# A nanobody against a TerB family protein

The target is a TerB family tellurite resistance protein from Bacteroidota, possibly a single domain of it. The site is largely helical, with a hydrophobic strip bordered by acidic side chains.

Target sequence: MKDSRKFYKALGDLFYAIAAADDTVRAEEKTQLDKEIQFAWKHYDNSTDRFGSDRAFLTEFEFEAMEDSMIPAEEAYNAFEAYFNDHQQEIDTHTRVRVFNSARHIAEATRKLNKEETKYLIRLKNLLRV

Starting nanobody: QVQLQESGGGLVEAGGSLRLSCLGSGLSPDFAIVGWFRQAPGKEREFVASITRRTGKTNYADSVKGRFTISRDNAKNTVYLQMSSLKPEDTAVYYCAGLRPYEDLVWGQGTQVTVSS

Here is the predicted structure of the unmutated complex.
Amino acid sequence: MKDSRKFYKALGDLFYAIAAADDTVRAEEKTQLDKEIQFAWKHYDNSTDRFGSDRAFLTEFEFEAMEDSMIPAEEAYNAFEAYFNDHQQEIDTHTRVRVFNSARHIAEATRKLNKEETKYLIRLKNLLRV
Amino acid sequence: QVQLQESGGGLVEAGGSLRLSCLGSGLSPDFAIVGWFRQAPGKEREFVASITRRTGKTNYADSVKGRFTISRDNAKNTVYLQMSSLKPEDTAVYYCAGLRPYEDLVWGQGTQVTVSS
Repeated sequence: MKDSRKFYKALGDLFYAIAAADDTVRAEEKTQLDKEIQFAWKHYDNSTDRFGSDRAFLTEFEFEAMEDSMIPAEEAYNAFEAYFNDHQQEIDTHTRVRVFNSARHIAEATRKLNKEETKYLIRLKNLLRV
Repeated sequence: QVQLQESGGGLVEAGGSLRLSCLGSGLSPDFAIVGWFRQAPGKEREFVASITRRTGKTNYADSVKGRFTISRDNAKNTVYLQMSSLKPEDTAVYYCAGLRPYEDLVWGQGTQVTVSS
């Protein structure tokens, strides 16, 4: 990817949309976000940024910005969808599977998928074609 | 055009304290979250702390939990990083960064913190 910082930011939009799907972001979902960043995304990017830092922090930073602004889940999901549509040729199948798995882990953090989270996961699976 | 300006860096002995300030000409409602990052010589920039504007929720890197406190003063459009129990490994250039939803990060110019043993 030519600009991985925008990718990590878009992941933040997506993960916020999933967590906020029923208008409530729960502590379990935030805890799961930290795990996804630490174990799935922290070491994913091989490109050098301006400062060589852990770009996955942008995912958490964007998530918190969305939550603080009380962005509707649909709007945040649309932001990710727009990014994906603009960059899909740069996003390989392994990355798409990783994105979907992280979103599913966040949705399942509370042990029960609700109807709104399930709708977003189905929509995401179709978008990513995984 | 949004600008962030850090201040408060300097030289301090190990165990000492410093307070960094981040003044934003646009720390209006537009910045949803403000954070501090640092970069030591020869190392990658790392996250230190963040605070959300509306709710005041904070987050800290494990390496600074219990020693650093991020806070804000909306009347002064300023975010602070209170650093206590400083160690030589805290030596770095400290950067303030701000983010609005759907926008790129805005970075300050950095302020040097040097902790002597």

Every structure and outcome here comes from computational prediction, without experimental confirmation. Numbering runs sequentially along each chain rather than following an antibody scheme. Swaps are always in the nanobody, and each mutant is built on and compared with the working design, the best so far, initially the starting nanobody.

## The hydrophobic strip and its acidic border

The first mutant is Thr55→Ser + Leu105→Ile. Thr55, in CDR2, hydrogen-bonds to target Asp68, while Leu105, in CDR3, lies against target Leu58 and Phe61. The pair is predicted to destabilize the complex greatly, leaving no reliable binding mode. Both swaps are conservative, so exact side-chain shape may matter at one or both positions.

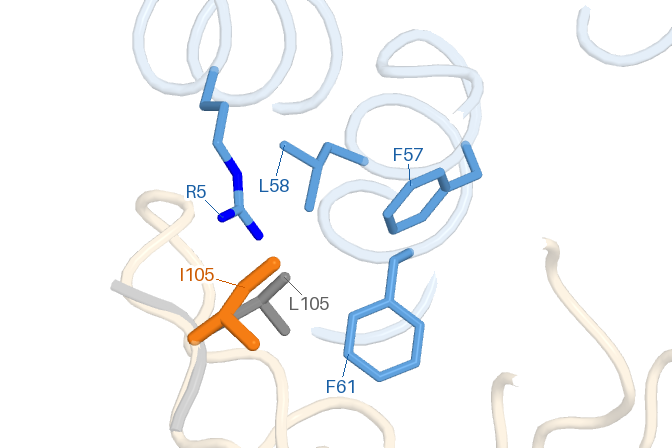
Leu105→Ile overlaid on the earlier pose near target Leu58 and Phe61, with the old side chain gray, the new one orange and target residues blue. Only one of the repeated predictions is pictured each time, with dashes for its possible hydrogen bonds; a bond that most other predictions lack is treated as absent in the text.

Ile33→Glu + Leu99→Met + Tyr102→Asp alters three packing residues. Ile33 touches target Phe61, Glu64 and Ala65; Leu99 touches target Phe61, Glu62 and Ala65; and Tyr102 rests on target Met66, Glu75 and Ala79, hydrogen-bonding to the Glu75 backbone. The computed outcome is essentially neutral, and the swaps are not kept. The nanobody docks differently, however: Glu33 and Met99 meet target Phe51, and the Asp102 backbone bonds to target Arg5. This says little about how the original site tolerates them.

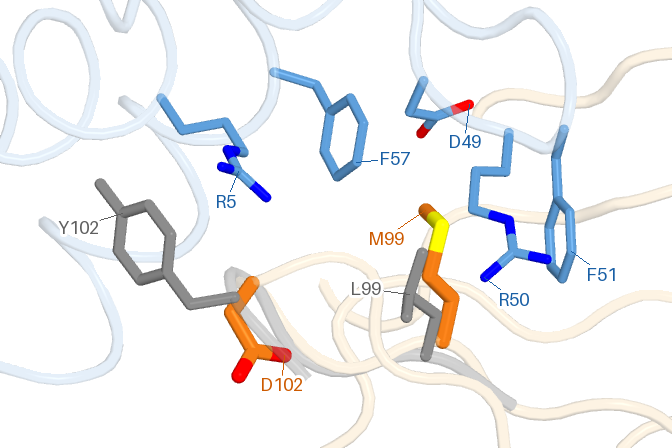
Tyr102→Asp and Leu99→Met near target Arg5, Asp49 and Phe51, with the old binder overlaid on the new pose.

Lys57→Arg + Asn59→Tyr follows. Lys57 forms a salt bridge with target Glu67, close to the like charge of target Lys30, and Asn59 hydrogen-bonds to target Glu60. A large loss is predicted, with no dependable pose. Tyrosine may be too bulky for the asparagine's place, though neither swap is tested alone.

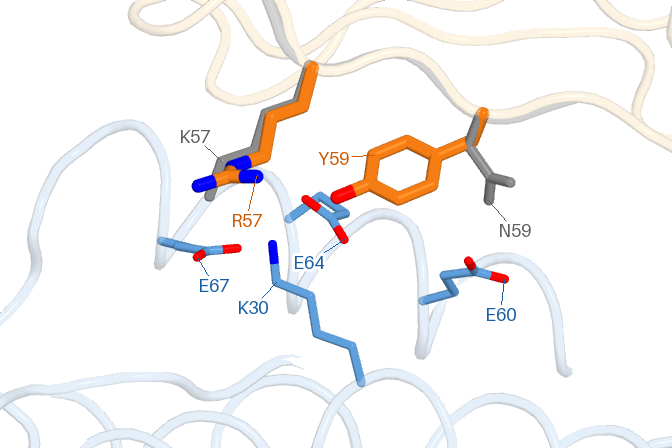
Lys57→Arg and Asn59→Tyr overlaid on the earlier pose, beside target Lys30, Glu60, Glu64 and Glu67.

In Ala32→Phe + Ile33→Phe + Thr52→Val, Ala32 touches target Ala65, Ile33 lies beside it on target Phe61, and Thr52 hydrogen-bonds to target Asp68. The modelled interface deteriorates. Phe32 reaches target Glu64, Ala65 and Asp68, but Phe33 finds no steady partner. Val52, lacking a hydroxyl, merely packs against target Glu64, and the nanobody's Arg53 and Arg54 also lose their bonds to Asp68. New packing elsewhere apparently fails to repay these polar losses.

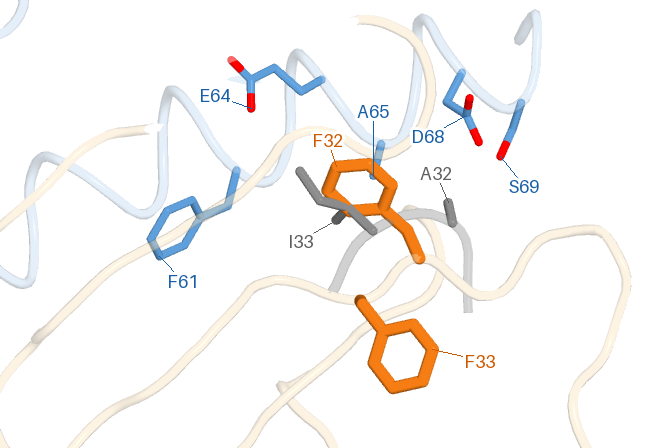
Ala32→Phe and Ile33→Phe beside target Phe61, Glu64, Ala65 and Asp68.

## Target Asp68 and the Met66 patch

Gly35→Leu + Thr55→Arg + Leu105→Gly changes a glycine that grazes target Phe61, a threonine bonded to target Asp68 and a leucine on the hydrophobic strip. It is computed to be highly unfavorable, and its placement is uncertain. Crowding at position 35, a lost hydroxyl at 55 and lost packing at 105 could each contribute.

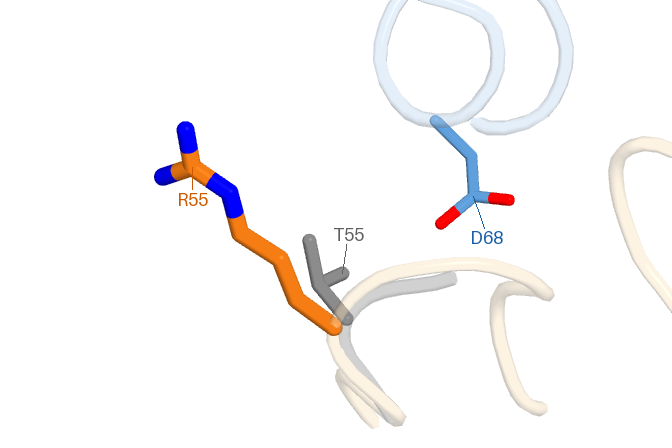
Thr55→Arg overlaid on the earlier pose beside target Asp68.

Thr52→Arg + Tyr102→Glu puts charges in place of another partner of target Asp68 and the ring lying on target Met66. This mutant is expected to reduce affinity sharply, and no credible complex emerges. Glutamate at 102 could be repelled by target Glu62 and Glu75, though the arginine may share responsibility.

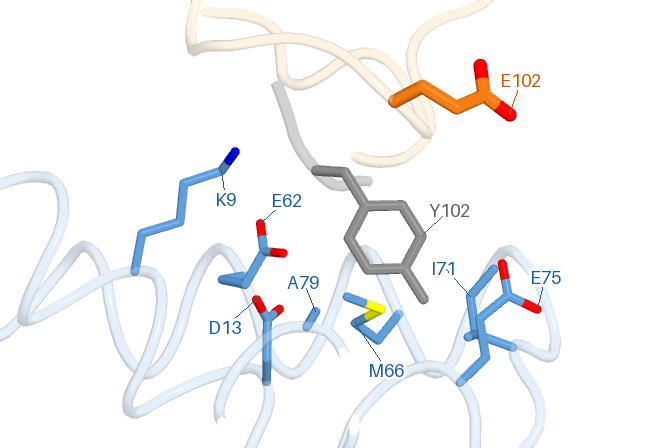
Tyr102→Glu overlaid on the earlier pose among target Glu62, Met66, Ile71 and Glu75.

Ala32→Tyr + Thr52→Asn + Tyr102→Lys revisits those positions and enlarges the alanine facing target Ala65. The prediction is a severe loss, without a trustworthy pose. Reversing the charge at 102 brings no rescue in this company, perhaps because the patch around target Met66 offers mostly nonpolar surface.

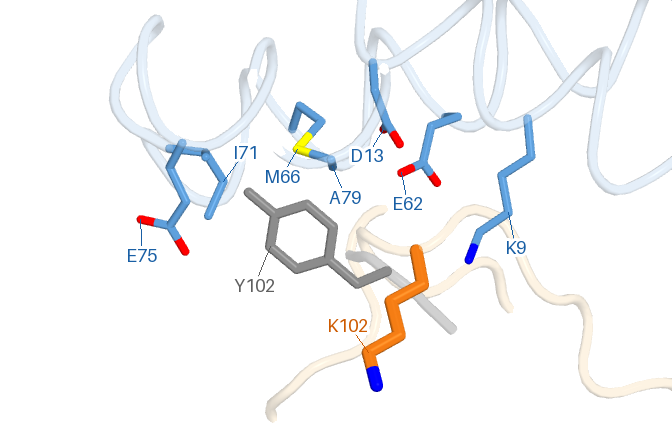
Tyr102→Lys overlaid on the earlier pose among target Glu62, Met66, Ile71 and Glu75.

Val34→Thr + Thr55→Arg + Lys57→Arg alters a valine that scarcely reaches target Phe61, along with the partners of target Asp68 and Glu67. The combination is predicted to destabilize the complex strongly, and docking becomes unreliable. Although arginine complements aspartate in charge, it may be unable to reproduce the short-range hydrogen bond of Thr55.

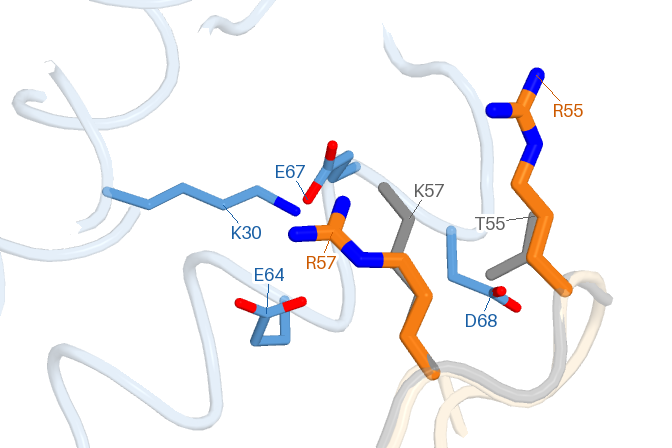
Thr55→Arg and Lys57→Arg overlaid on the earlier pose, near target Lys30, Glu67 and Asp68.

## CDR3 and the helix bearing target Phe61

Leu99→Asp + Glu103→Gln replaces a leucine lying on target Phe61 and Glu62 and a glutamate whose backbone bonds to target Lys9. The modelled interface deteriorates drastically, with no well-defined arrangement remaining. Aspartate would bring negative charge next to Glu62 while covering less of Phe61, a plausible cause.

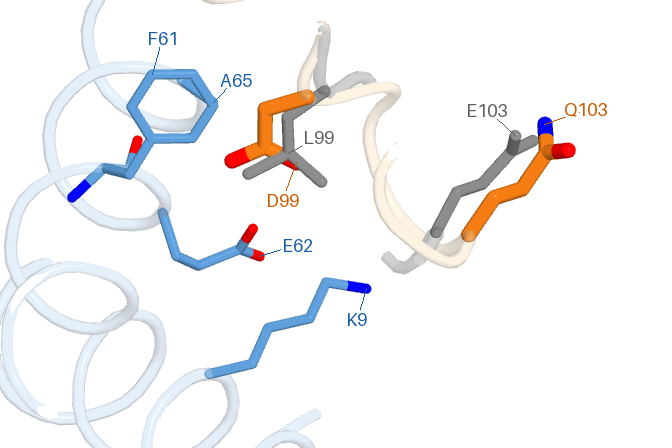
Leu99→Asp and Glu103→Gln overlaid on the earlier pose, near target Lys9, Phe61 and Glu62.

Leu99→Phe + Leu105→Asp exchanges both CDR3 leucines that flank target Phe61. The result is computed to be very unfavorable, and the nanobody cannot be placed with confidence. Burying a carboxylate against target Leu58 would probably be costly, and a rigid ring may fit poorly at 99.

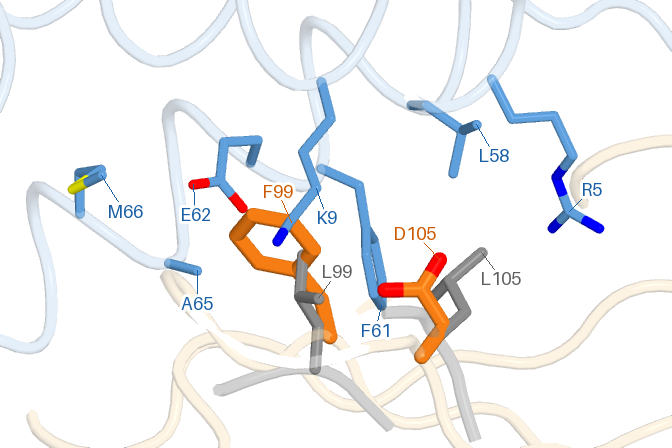
Leu99→Phe and Leu105→Asp overlaid on the earlier pose, around target Leu58, Phe61 and Glu62.

Arg53→Gly + Arg54→Tyr + Tyr102→Trp removes two arginines whose backbones bond to target Asp68, with Arg54 also touching target Met70, and enlarges the ring on target Met66. A loss is predicted. In an altered pose, Gly53 has no consistent contact, Tyr54 settles on target Phe61, Glu64, Ala65 and Asp68, and Trp102 leans on target Lys9. The new packing seems a poor substitute for the original anchors.

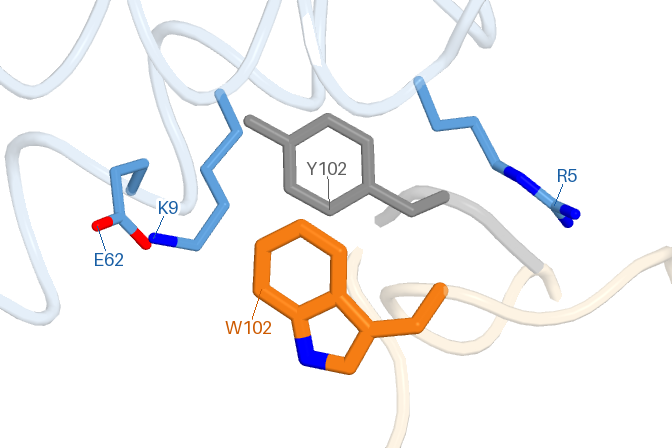
Tyr102→Trp near target Arg5, Lys9 and Glu62, with the old binder overlaid on the new pose.

Thr52→Lys + Leu105→Gln again changes a partner of target Asp68 and a leucine on the strip. Expected affinity is about unchanged, and the working design stands. Lys52 gains a salt bridge to target Glu67 but approaches target Lys30, while Gln105 keeps only the contact with target Leu58. The Arg53 backbone lets go of target Asp68, as Phe37 reaches target Phe61 and the Tyr102 backbone bonds to target Glu62. Gains and losses appear to cancel.

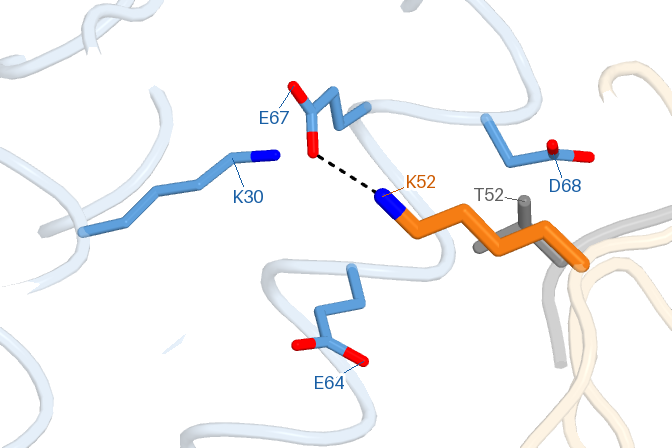
Thr52→Lys among target Lys30, Glu64, Glu67 and Asp68.

## The loop bases

Gly35→Ala + Gly98→Pro replaces two glycines that only brush target Phe61. It is predicted to destabilize the complex severely, and no convincing pose is found. Such slight contacts do not explain the result; proline may distort the base of CDR3.

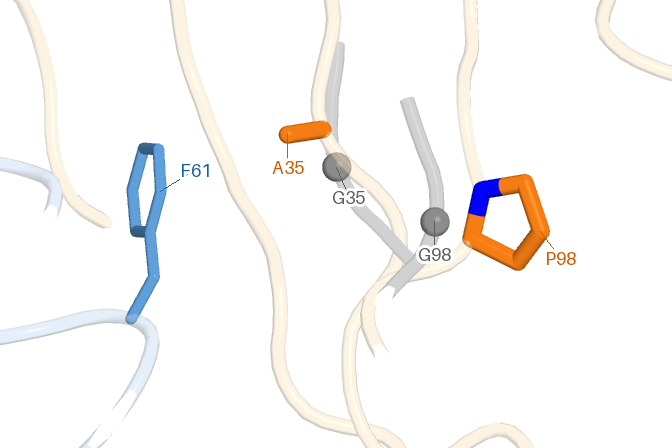
Gly35→Ala and Gly98→Pro beside target Phe61.

Val34→Tyr + Lys57→Arg pairs a residue at the fringe of target Phe61 with the lysine bridging to target Glu67. The predicted loss is large, with the binding mode unresolved. Position 34 typically points into a nanobody's core, where tyrosine could disturb the fold, but its effect cannot be separated from the arginine's.

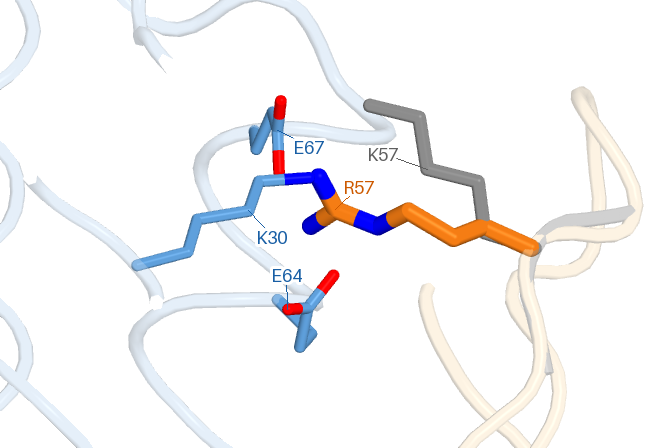
Lys57→Arg overlaid on the earlier pose, near target Lys30, Glu64 and Glu67.

## The loop tips and target Glu62

Arg54→Glu + Tyr102→Gly replaces the arginine touching target Asp68 and Met70 and strips away the ring on target Met66. The modelled interface improves greatly, and this mutant becomes the working design.

Glu54 retains the backbone bond to target Asp68, and the Gly102 backbone bonds to target Glu62. Framework residues Phe37 and Phe47 now reach target Phe61, although Leu105 leaves it, and both Asn59 and Lys57 engage target Glu64. Losing the tyrosine may let the nanobody settle more closely, but neither swap can be credited alone, and the contacts do not show why an acid suits position 54.

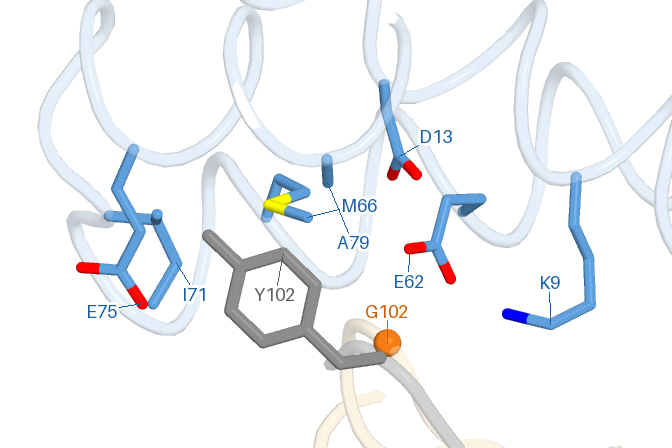
Tyr102→Gly among target Glu62, Met66, Ile71 and Glu75.

On this background comes Gly35→Ala + Arg53→Lys + Leu99→Gly. Gly35 skims target Phe61, the Arg53 backbone bonds to target Asp68, and Leu99 covers target Phe61, Glu62 and Ala65. The combination is computed to be unfavorable and is dropped. Lys53 preserves the backbone bond and Ala35 meets Phe61, but Gly99 makes no lasting contact and the nanobody's Ser50 loses Phe61. An added methyl probably cannot replace the missing leucine.

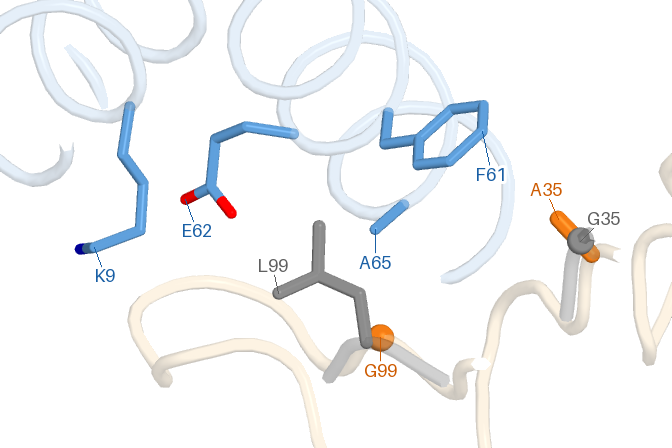
Leu99→Gly and Gly35→Ala near target Phe61, Glu62 and Ala65.

In Lys57→Arg + Leu99→Lys + Gly102→Phe, Lys57 starts out bridging to target Glu64, Leu99 packs on the strip, and the Gly102 backbone bonds to target Glu62. The mutant is expected to enhance affinity, and all three swaps are kept.

Lys99 still packs against target Phe61 and adds a salt bridge to Glu62, suiting a spot where nonpolar surface meets an acid. Phe102 covers target Met66, Ile71, Glu75 and Ala79, while its backbone bonds to target Lys9 and Glu62. Asp104 gains a salt bridge to target Lys9, and Leu105 returns to target Phe61. Arg57 loses the salt bridge and stays near target Lys30, so the gain more likely comes from CDR3, though no swap is isolated.

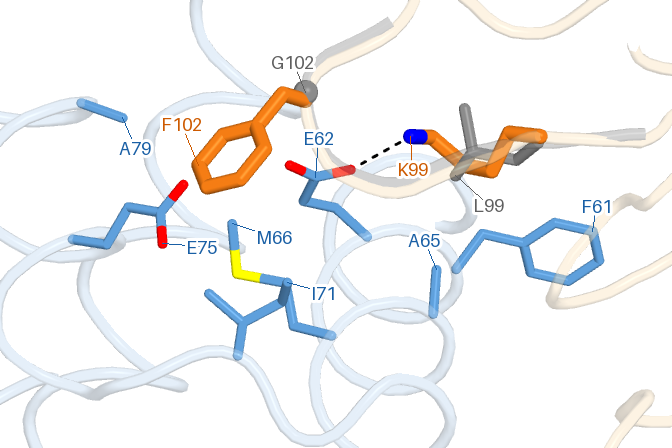
Gly102→Phe and Leu99→Lys against target Phe61, Glu62, Met66 and Ile71.

## The assembled interface

The best design overall carries Arg54→Glu + Lys57→Arg + Leu99→Lys + Tyr102→Phe. Its interface is modelled with confidence and represents a large predicted gain over the start.

Its sequence: QVQLQESGGGLVEAGGSLRLSCLGSGLSPDFAIVGWFRQAPGKEREFVASITRETGRTNYADSVKGRFTISRDNAKNTVYLQMSSLKPEDTAVYYCAGKRPFEDLVWGQGTQVTVSS

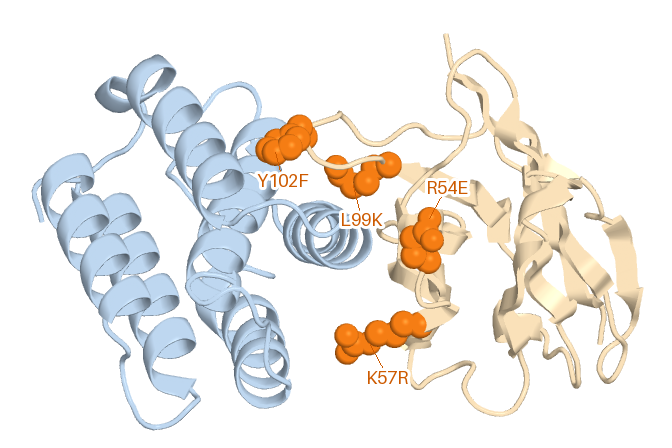
The whole final complex, with the target pale blue, the nanobody pale orange and side chains that differ from the start as orange spheres.

The predictions favor a binder that surrounds target Phe61 and its neighbors Phe57 and Leu58 with nonpolar surface, here from Ile33, Phe37, Phe47 and Leu105. At the polar border, they favor the small hydroxyl side chains of Thr52 and Thr55, together with CDR2 backbone bonds, for target Asp68, and Asn59 for target Glu64.

In CDR3, they favor a long, positively charged side chain at 99 to cross target Phe61 and pair with Glu62, and an acid at 104 for target Lys6 and Lys9. Position 102 does well as glycine or phenylalanine, both offering a backbone bond to target Glu62. Phenylalanine also joins Pro101 in covering target Met66 and Ile71.

The predictions argue against acids at 99 or 105, charges at 102 in this pose, glycine at 99, replacing Thr55, and added bulk at 34, 35 or 98. These cautions all rest on combined swaps and can depend on context: Arg57 appears in several heavily disfavored mutants and also in the best design.